# Fitting a nanobody to a charged helical surface

How can a binder grip a surface that water already solvates well? This site on the MazG nucleotide pyrophosphohydrolase domain-containing protein from Alicyclobacillus is mostly helical and rich in glutamate, with basic residues, histidines and a few aliphatic side chains mixed in. Burying a charge here costs hydration, which the new contacts must repay.

Target sequence: MTRQEAFQKIHEERKRQDHLHPEWHGHQHGLVVLAEEFGEVAKALYEYHQDPTADRYEELKEELVQVAAVCVRWLEHLE

Starting nanobody (VHH): QVQLVESGGGLVQPGGSLRLSCAASGIRFRKAIAGWYRQAPGKQRELVARSSHNYPDIYADSVKGRFTISRDNDKSTVYLQMNSLKPEDTAVYYCNIIYQNLGRGTDSSSWGQGTQVTVSS

In silico complex, binder last:
Amino acid sequence: MTRQEAFQKIHEERKRQDHLHPEWHGHQHGLVVLAEEFGEVAKALYEYHQDPTADRYEELKEELVQVAAVCVRWLEHLE
Amino acid sequence: QVQLVESGGGLVQPGGSLRLSCAASGIRFRKAIAGWYRQAPGKQRELVARSSHNYPDIYADSVKGRFTISRDNDKSTVYLQMNSLKPEDTAVYYCNIIYQNLGRGTDSSSWGQGTQVTVSS
């Protein structure tokens, strides 16, 4: 995945987040969401190492994109 | 394949209670958005309650304080506890699941077949 492709995926995930969850619920909630998405990355990496399939590799990339998008959303609400 | 199995509807007197269940299979349920909609005769389908992982539950104003949505991720099941039922709650209740398609960055939506809830004296 190129840098440009990664940023495009993060942008698309940010749009998806706004569609599904249009309201910002504050910084404590943002931290809860970020912590959970980080745990999903750890799980996806663990599962990939146990059985390195193409599907598990795609899942790892998707969880990384979601972590990055959560960070972007949080930055949008910092002054 | 996504499959949704709804249960728990029926006939009940005003003031009574029912618990609806919707068991989902073929999806990653934990991160899915699960909800209940209802449609009375001659009316449009309306949102009753929605549950998302790590986000606040959403309720229609007409059911707040009476209905409670919950989920059991281990059983891939969403519930609607309906208390203090009124005749105006009479409708077909539909389970809706919004889930992420693996490797596509897109969402799909699936609907149950519906379960009748009738509140009459």
């Amino acid at each position: 995945m190129t840098r440009q492709e990664a940023f495009q995926k993060i942008h698309e995930e940010r749009k998806r987040q706004d569609h599904l969850h249009p309201e910002w619920h504050g910084h404590q909630h943002g931290l809860v969401v970020l912590a959970e998405e980080f745990g999903e990355v750890a799980k996806a990496l663990y599962e990939y190492h146990q059985d390195p399939t193409a599907d598990r590799y795609e899942e790892l990339k998707e969880e990384l994109v979601q972590v990055a998008a959560v960070c972007v959303r949080w930055l949008e609400h910092l002054e | 394949q996504v499959q949704l199995v709804e249960s728990g509807g029926g006939l009940v007197q005003p003031g009574g209670s029912l618990r609806l269940s919707c068991a989902a299979s073929g999806i990653r349920f934990r991160k899915a958005i699960a909800g209940w909609y209802r449609q009375a005769p001659g009316k449009q389908r309306e949102l009753v309650a929605r549950s998302s992982h790590n986000y606040p539950d959403i309720y229609a104003d007409s059911v707040k304080g009476r209905f409670t949505i919950s989920r059991d991720n281990d059983k891939s099941t969403v519930y609607l506890q309906m208390n203090s039922l009124k005749p105006e709650d009479t409708a077909v209740y539909y389970c809706n699941i919004i889930y992420q398609n693996l490797g596509r960055g897109t969402d799909s939506s699936s609907w149950g077949q519906g379960t009748q809830v009738t509140v009459s004296s």

All structures and binding effects described here are computed predictions, not laboratory measurements. Numbering runs sequentially along each chain and follows no antibody scheme. Target residues are marked as such, and all others belong to the binder. Each step applies one or more swaps to the reference, the best design so far.

## Step 1: R50W/S52K/G103D

In CDR2, R50 hydrogen-bonds to the backbone of target L20 and S52 grazes target H21. In CDR3, the G103 backbone hydrogen-bonds to target E62. What follows from swapping all three?

Result: Predicted binding is much weaker, and the binder cannot be placed reliably. Aspartate may be repelled by target E62, though its effect is not isolated.

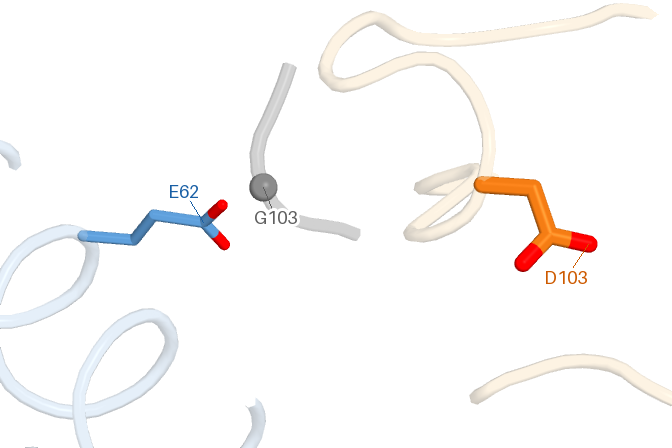
G103D near target E62, overlaid on the reference pose, with the old side chain gray, the new one orange and target residues blue. Throughout, dashed lines are the polar contacts of just the one model drawn; a bond that most other predictions lack is treated as absent in the text.

## Step 2: R30K/L102A/D107A

R30 in CDR1 brushes target E40. In CDR3, L102 rests against target D55 and E59, and D107 forms a salt bridge with target R16. How do shorter side chains fare?

Result: Computed binding goes down sharply, leaving no dependable pose. The alanines plausibly give up both packing and charge pairing.

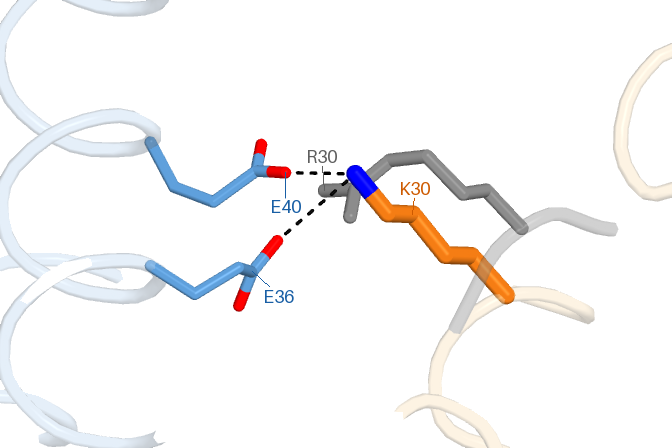
R30K with target E36 and E40.

## Step 3: I33L/Y55N/G105D

I33 in CDR1 lies against target L20, Y55 in CDR2 against target H21, H29 and V33, and G105 in CDR3 just reaches target R16. What does this combination do?

Result: The variant is predicted to bind far worse, and its placement is uncertain. Losing the aromatic ring is one possible cause.

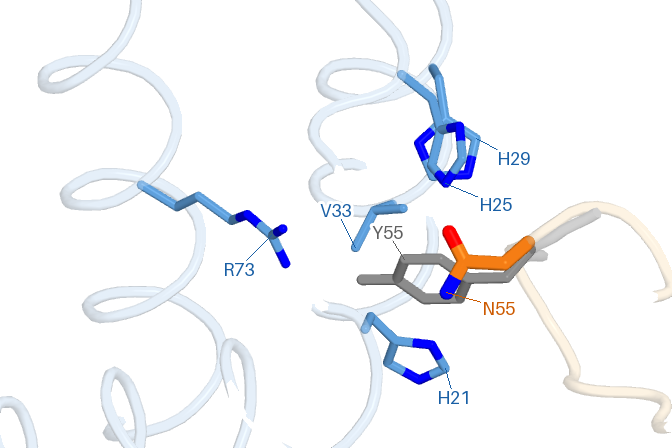
Y55N overlaid on the reference pose, among target H21, H25, H29 and V33.

## Step 4: R50W

R50 donates a hydrogen bond to the backbone of target L20. What happens when tryptophan here is the only swap?

Result: Predicted binding is reduced, with no clear pose. A rigid indole probably cannot reach the backbone as the long, flexible arginine does.

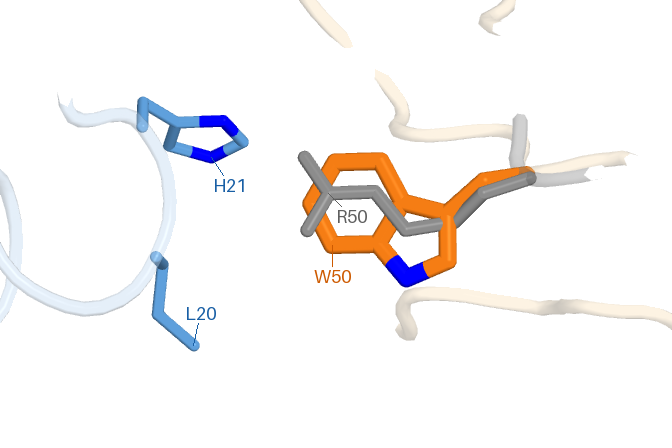
R50W beside target L20 and H21.

## Step 5: N54K/Y55F/G105I

The backbone of N54 in CDR2 hydrogen-bonds to target H29, Y55 contacts target H21, H29 and V33, and G105 skims target R16. How does the site respond to these swaps?

Result: This is expected to be a much weaker binder. Without a reliable pose, the added charge, missing hydroxyl and bulkier CDR3 all remain possible causes.

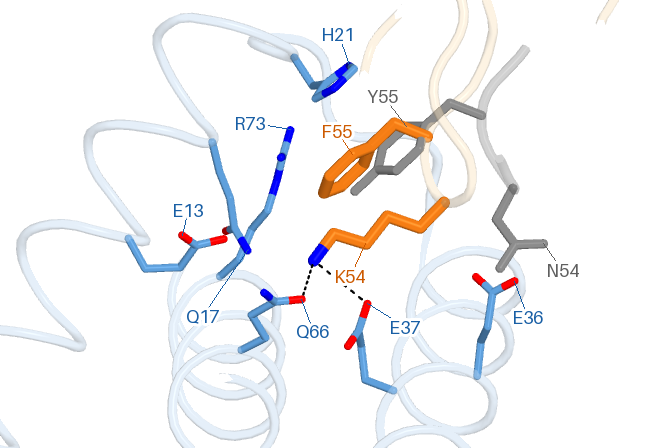
N54K/Y55F with target residues including H21, E36, E37 and R73.

## Step 6: R30N/R50L/L102H

R30 lightly contacts target E40, R50 bonds to the target L20 backbone, and L102 leans on target D55 and E59. What comes of replacing them together?

Result: Computed binding falls steeply, and no trustworthy complex emerges. Leucine cannot make the R50 hydrogen bond, which may explain part of the loss.

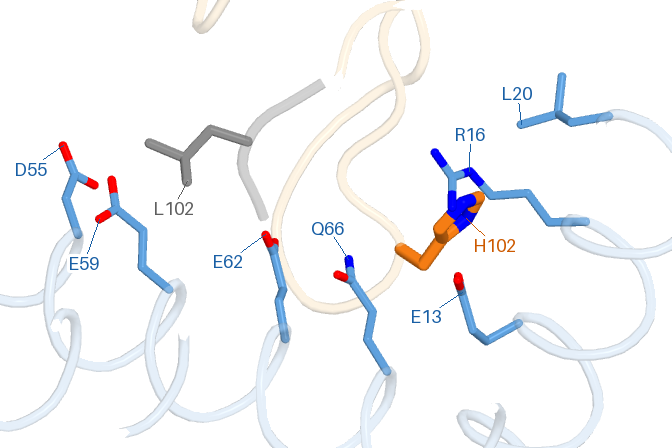
L102H overlaid on the reference pose, with target residues including D55, E59 and E62.

## Step 7: R30Q/G105R/D107T

R30 grazes target E40, while G105 brushes target R16 and D107 pairs with it. What does redistributing these charges do?

Result: Predicted binding is weaker, and the pose is unresolved. Removing an acid and adding a base near target R16 may turn attraction into repulsion.

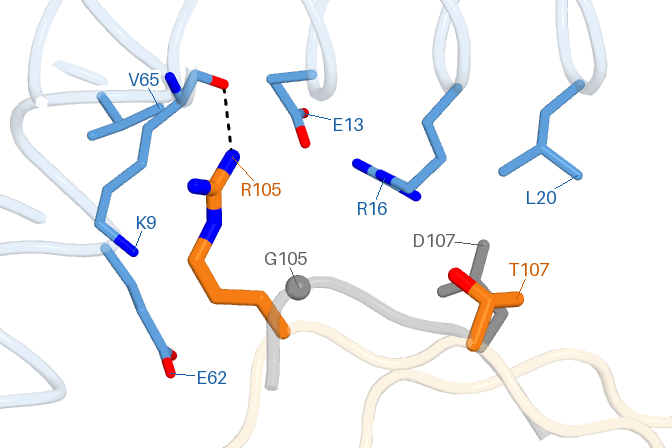
G105R/D107T with target K9, E13, R16 and E62.

## Step 8: R30Y/N54S/Y55L

R30 skims target E40, the N54 backbone bonds to target H29, and Y55 sits against target H21, H29 and V33. What if CDR1 gains a ring while CDR2 gives one up?

Result: The design is predicted to bind much worse, with no settled placement. Leucine may be a poor substitute for the flat tyrosine face, although the other swaps could contribute.

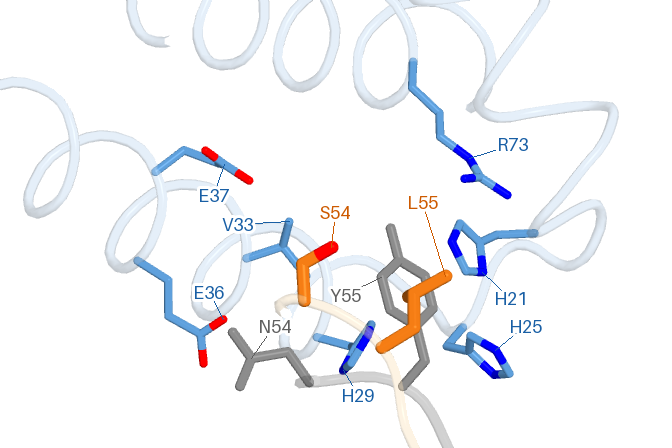
N54S/Y55L with target H21, H25, H29, V33 and E36.

## Step 9: S52E/Y55R/Q100R

S52 and Y55 both meet target H21, the serine only lightly. Q100 in CDR3 lies against target R16 and hydrogen-bonds to target Q66. How do charged replacements fare?

Result: Predicted binding is greatly reduced, and the new contacts cannot be read reliably. Replacing Y55 is again a suspect, but has not been tested alone.

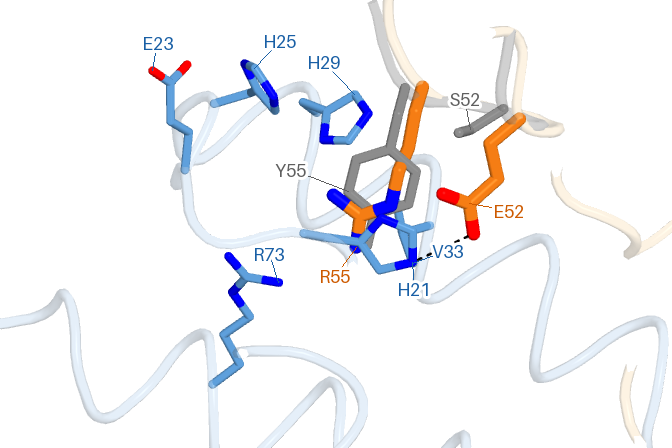
S52E/Y55R with target H21, E23, H25, H29 and V33.

## Step 10: R50K/S52G/L102F

R50 bonds to the target L20 backbone, S52 brushes target H21, and L102 contacts target D55 and E59. What happens when shapes change but charges stay?

Result: Computed binding goes down, without a dependable pose. Charge alone may be insufficient at position 50, though a looser CDR2 or the larger F102 could also matter.

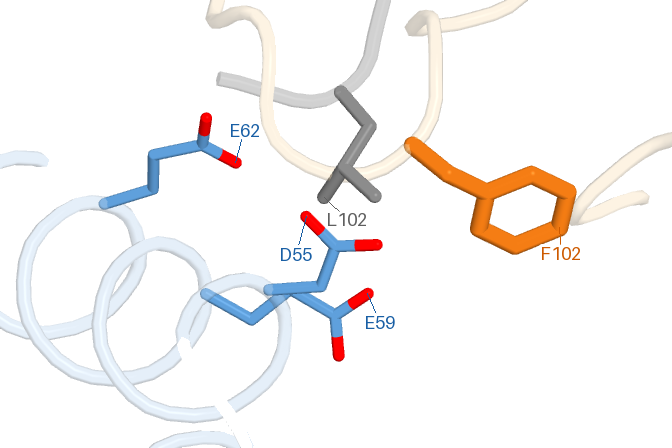
L102F with target D55, E59 and E62.

## Step 11: I33V/Q100R/S109E

I33 touches target L20, Q100 meets target R16 and Q66, and S109 in CDR3 has no lasting contact. What is the net effect of these swaps?

Result: Predicted binding is essentially unchanged, so the starting design remains the reference. V33 still touches target L20, and E109 finds no steady partner. R100 forms salt bridges with target E13 and E62 but lies against the like-charged target R16. The gains may be offset by lost contacts: position 100 with target Q66, L102 with target D55, and G103 with target E62.

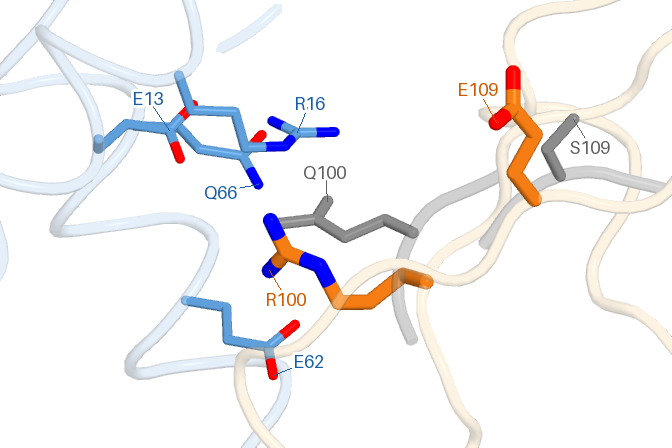
Q100R/S109E with target E13, R16, E62 and Q66.

## Step 12: N101S

N101 in CDR3 only grazes target E62. Does a smaller polar residue make a difference?

Result: Computed binding stays about level, and the swap is not kept. Serine makes the same marginal contact, suggesting that this side chain contributes little.

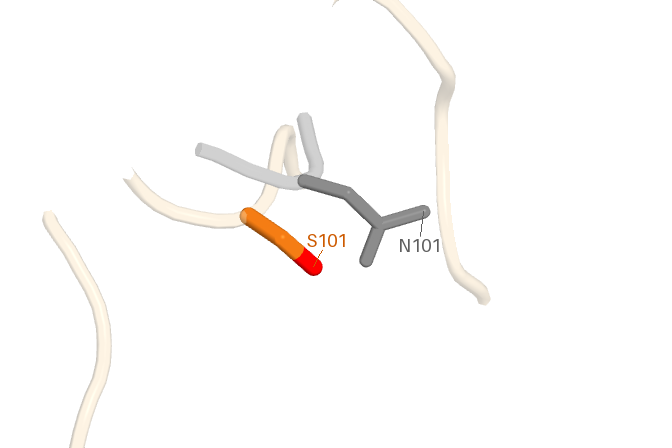
N101S, with no target residue near enough to draw.

## Step 13: H53R/N54L/Q100R

H53 in CDR2 rests on target E36, the N54 backbone bonds to target H29, and Q100 contacts target R16 and Q66. What do two arginines and a leucine do here?

Result: Predicted binding is stronger, and all three swaps enter the reference. R53 forms salt bridges with target E36, E37 and E40. L54 keeps the backbone bond and adds packing against target V33 and E36. R100 pairs with target E13 while staying near target R16, and R28 in CDR1 gains a salt bridge to target E59.

Because Q100R brings no net gain in the combination of step 11, the CDR2 pair is the likelier source, matching acids with a cation and valine with a nonpolar neighbour. No single swap is isolated, however.

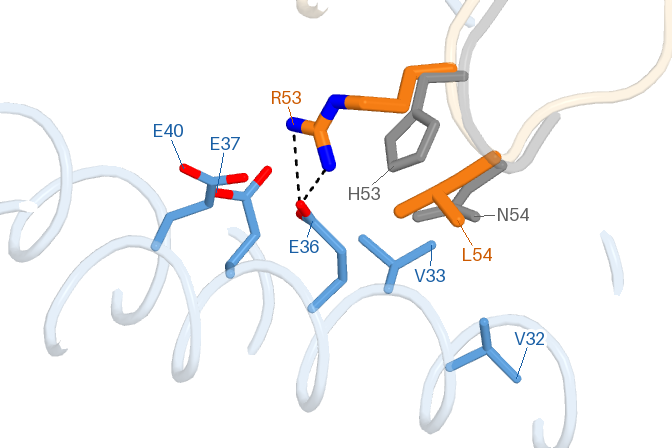
H53R/N54L with target V32, V33, E36, E37 and E40.

## Step 14: Y99H/N101Y/G105T

In the current CDR3, Y99 has no steady target contact, N101 brushes target E62, and the G105 backbone hydrogen-bonds to that glutamate. How does reworking this loop play out?

Result: Computed binding goes up, and the three swaps are carried forward. Neither H99 nor Y101 holds a steady contact, and T105 only skims target E62, but the G103 backbone gains a hydrogen bond to target E59. The swapped residues' own contacts do not explain the gain, which may reflect a shift in loop shape.

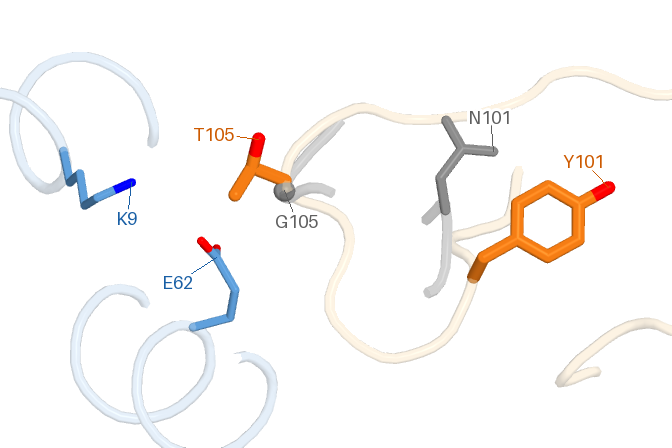
N101Y/G105T with target K9 and E62.

## Step 15: T105Y

T105 makes only glancing contact with target E62. What does a large aromatic side chain do in its place?

Result: The variant is expected to be a stronger binder and becomes the reference. Y105 lies against target K9, E58 and E62 and hydrogen-bonds to target E58, while Y55 picks up contact with target V33. Tyrosine probably suits this spot because its ring can cover the carbon stems of charged side chains while its hydroxyl tolerates their polar tips.

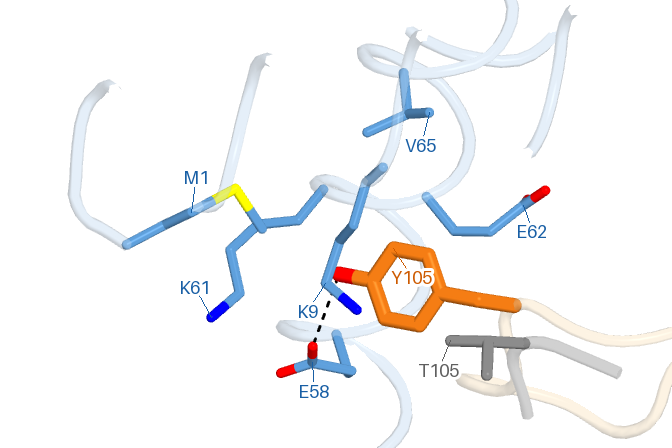
T105Y among target K9, E58, K61, E62 and V65.

## Step 16: R104H

R104 in CDR3 just reaches target E62. What happens with a mostly neutral histidine?

Result: Predicted binding is about the same, and the reference keeps R104. Histidine touches target E62 just as lightly. A positive charge near an acid apparently adds little unless the two actually pair.

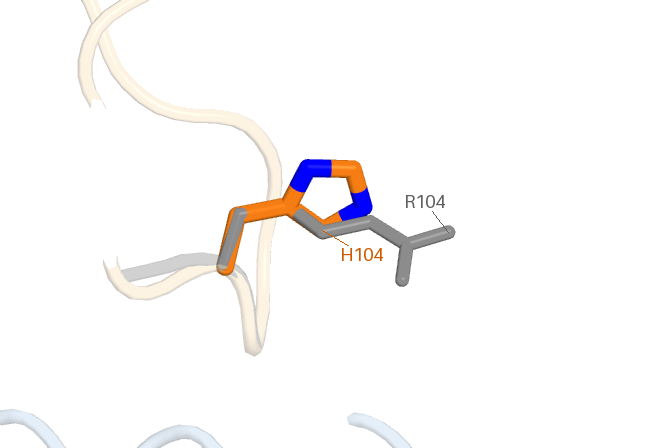
R104H, with no target residue within drawing range.

## Step 17: Y55N

Y55 now nestles against target H21, H25, H29 and V33. What does asparagine do as a lone swap?

Result: The design is predicted to bind worse, so Y55 stays. N55 retains only target H21. Farther away, R100 loses its packing against target E62, as does Y105 against target E58. The ring likely spans a patch that a small amide cannot, and may help seat CDR3 too.

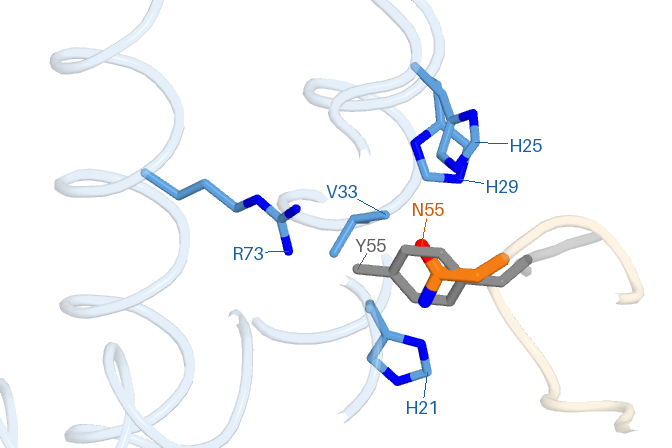
Y55N with target H21, H25, H29, V33 and R73.

## Step 18: R28L/R53T/G103L

R28 forms a salt bridge with target E59, R53 pairs with target E36, and the G103 backbone bonds to target E59. How do leucines and a threonine compare?

Result: Predicted binding is far weaker, with no reliable pose, and the reference stands. Lost charge pairing is a plausible cause, as is crowding where glycine lets the loop approach the helix.

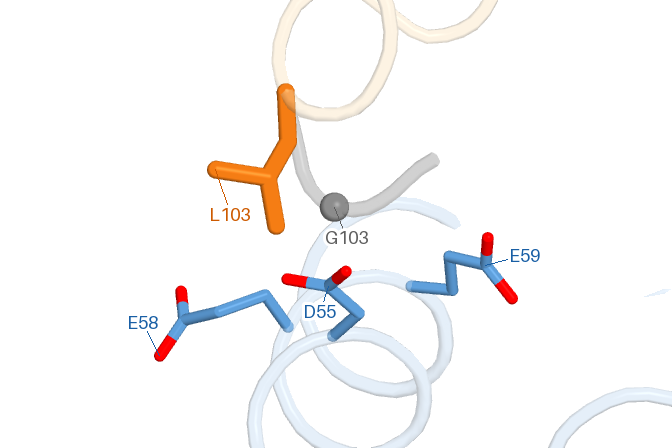
G103L with target D55, E58 and E59.

## What the predictions favor

The best design comes from step 15 and carries H53R/N54L/Y99H/Q100R/N101Y/G105Y. It is predicted to bind far better than the start, with a confidently modelled interface.

Final sequence: QVQLVESGGGLVQPGGSLRLSCAASGIRFRKAIAGWYRQAPGKQRELVARSSRLYPDIYADSVKGRFTISRDNDKSTVYLQMNSLKPEDTAVYYCNIIHRYLGRYTDSSSWGQGTQVTVSS

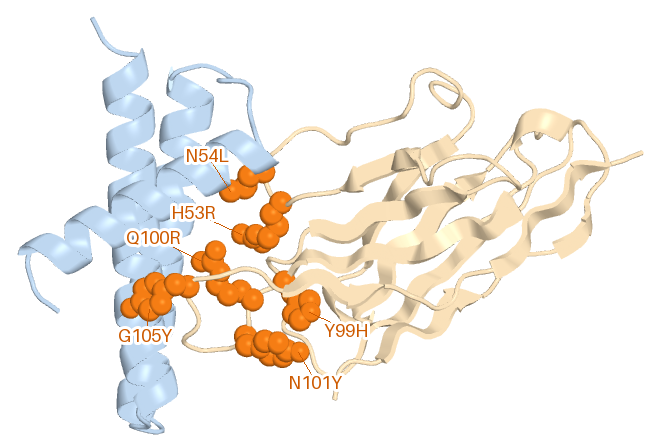
The final complex, with the target pale blue, the binder pale orange and side chains that differ from the start as orange spheres.

The predictions favor long, basic side chains that reach the target's glutamates. R28 pairs with target E59, R30 with target E36 and E40, K31 with target E63, R53 with target E36, and R100 with target E13 and E62. Charge matching is local: the acidic D107 serves target R16.

Packing complements these pairs. The preferred design has tyrosine at 55 against the target's histidines and at 105 across target K9, E58 and E62, each supported by a single swap. Aliphatic residues fill in, with I33 on target L20, L54 on target V33, and L102 along target D55, R56 and E59. Hydrogen bonds link R50 to the target L20 backbone and the G103 backbone to target E59.

The clearest swaps to avoid are tryptophan at 50 and asparagine at 55. Combinations that remove R28, R50, R53, Y55, L102, G103 or D107 also lower predicted binding, although individual blame is uncertain. Positions 101 and 104 appear more tolerant, so the predictions favor varying those while preserving the paired charges and the tyrosines at 55 and 105.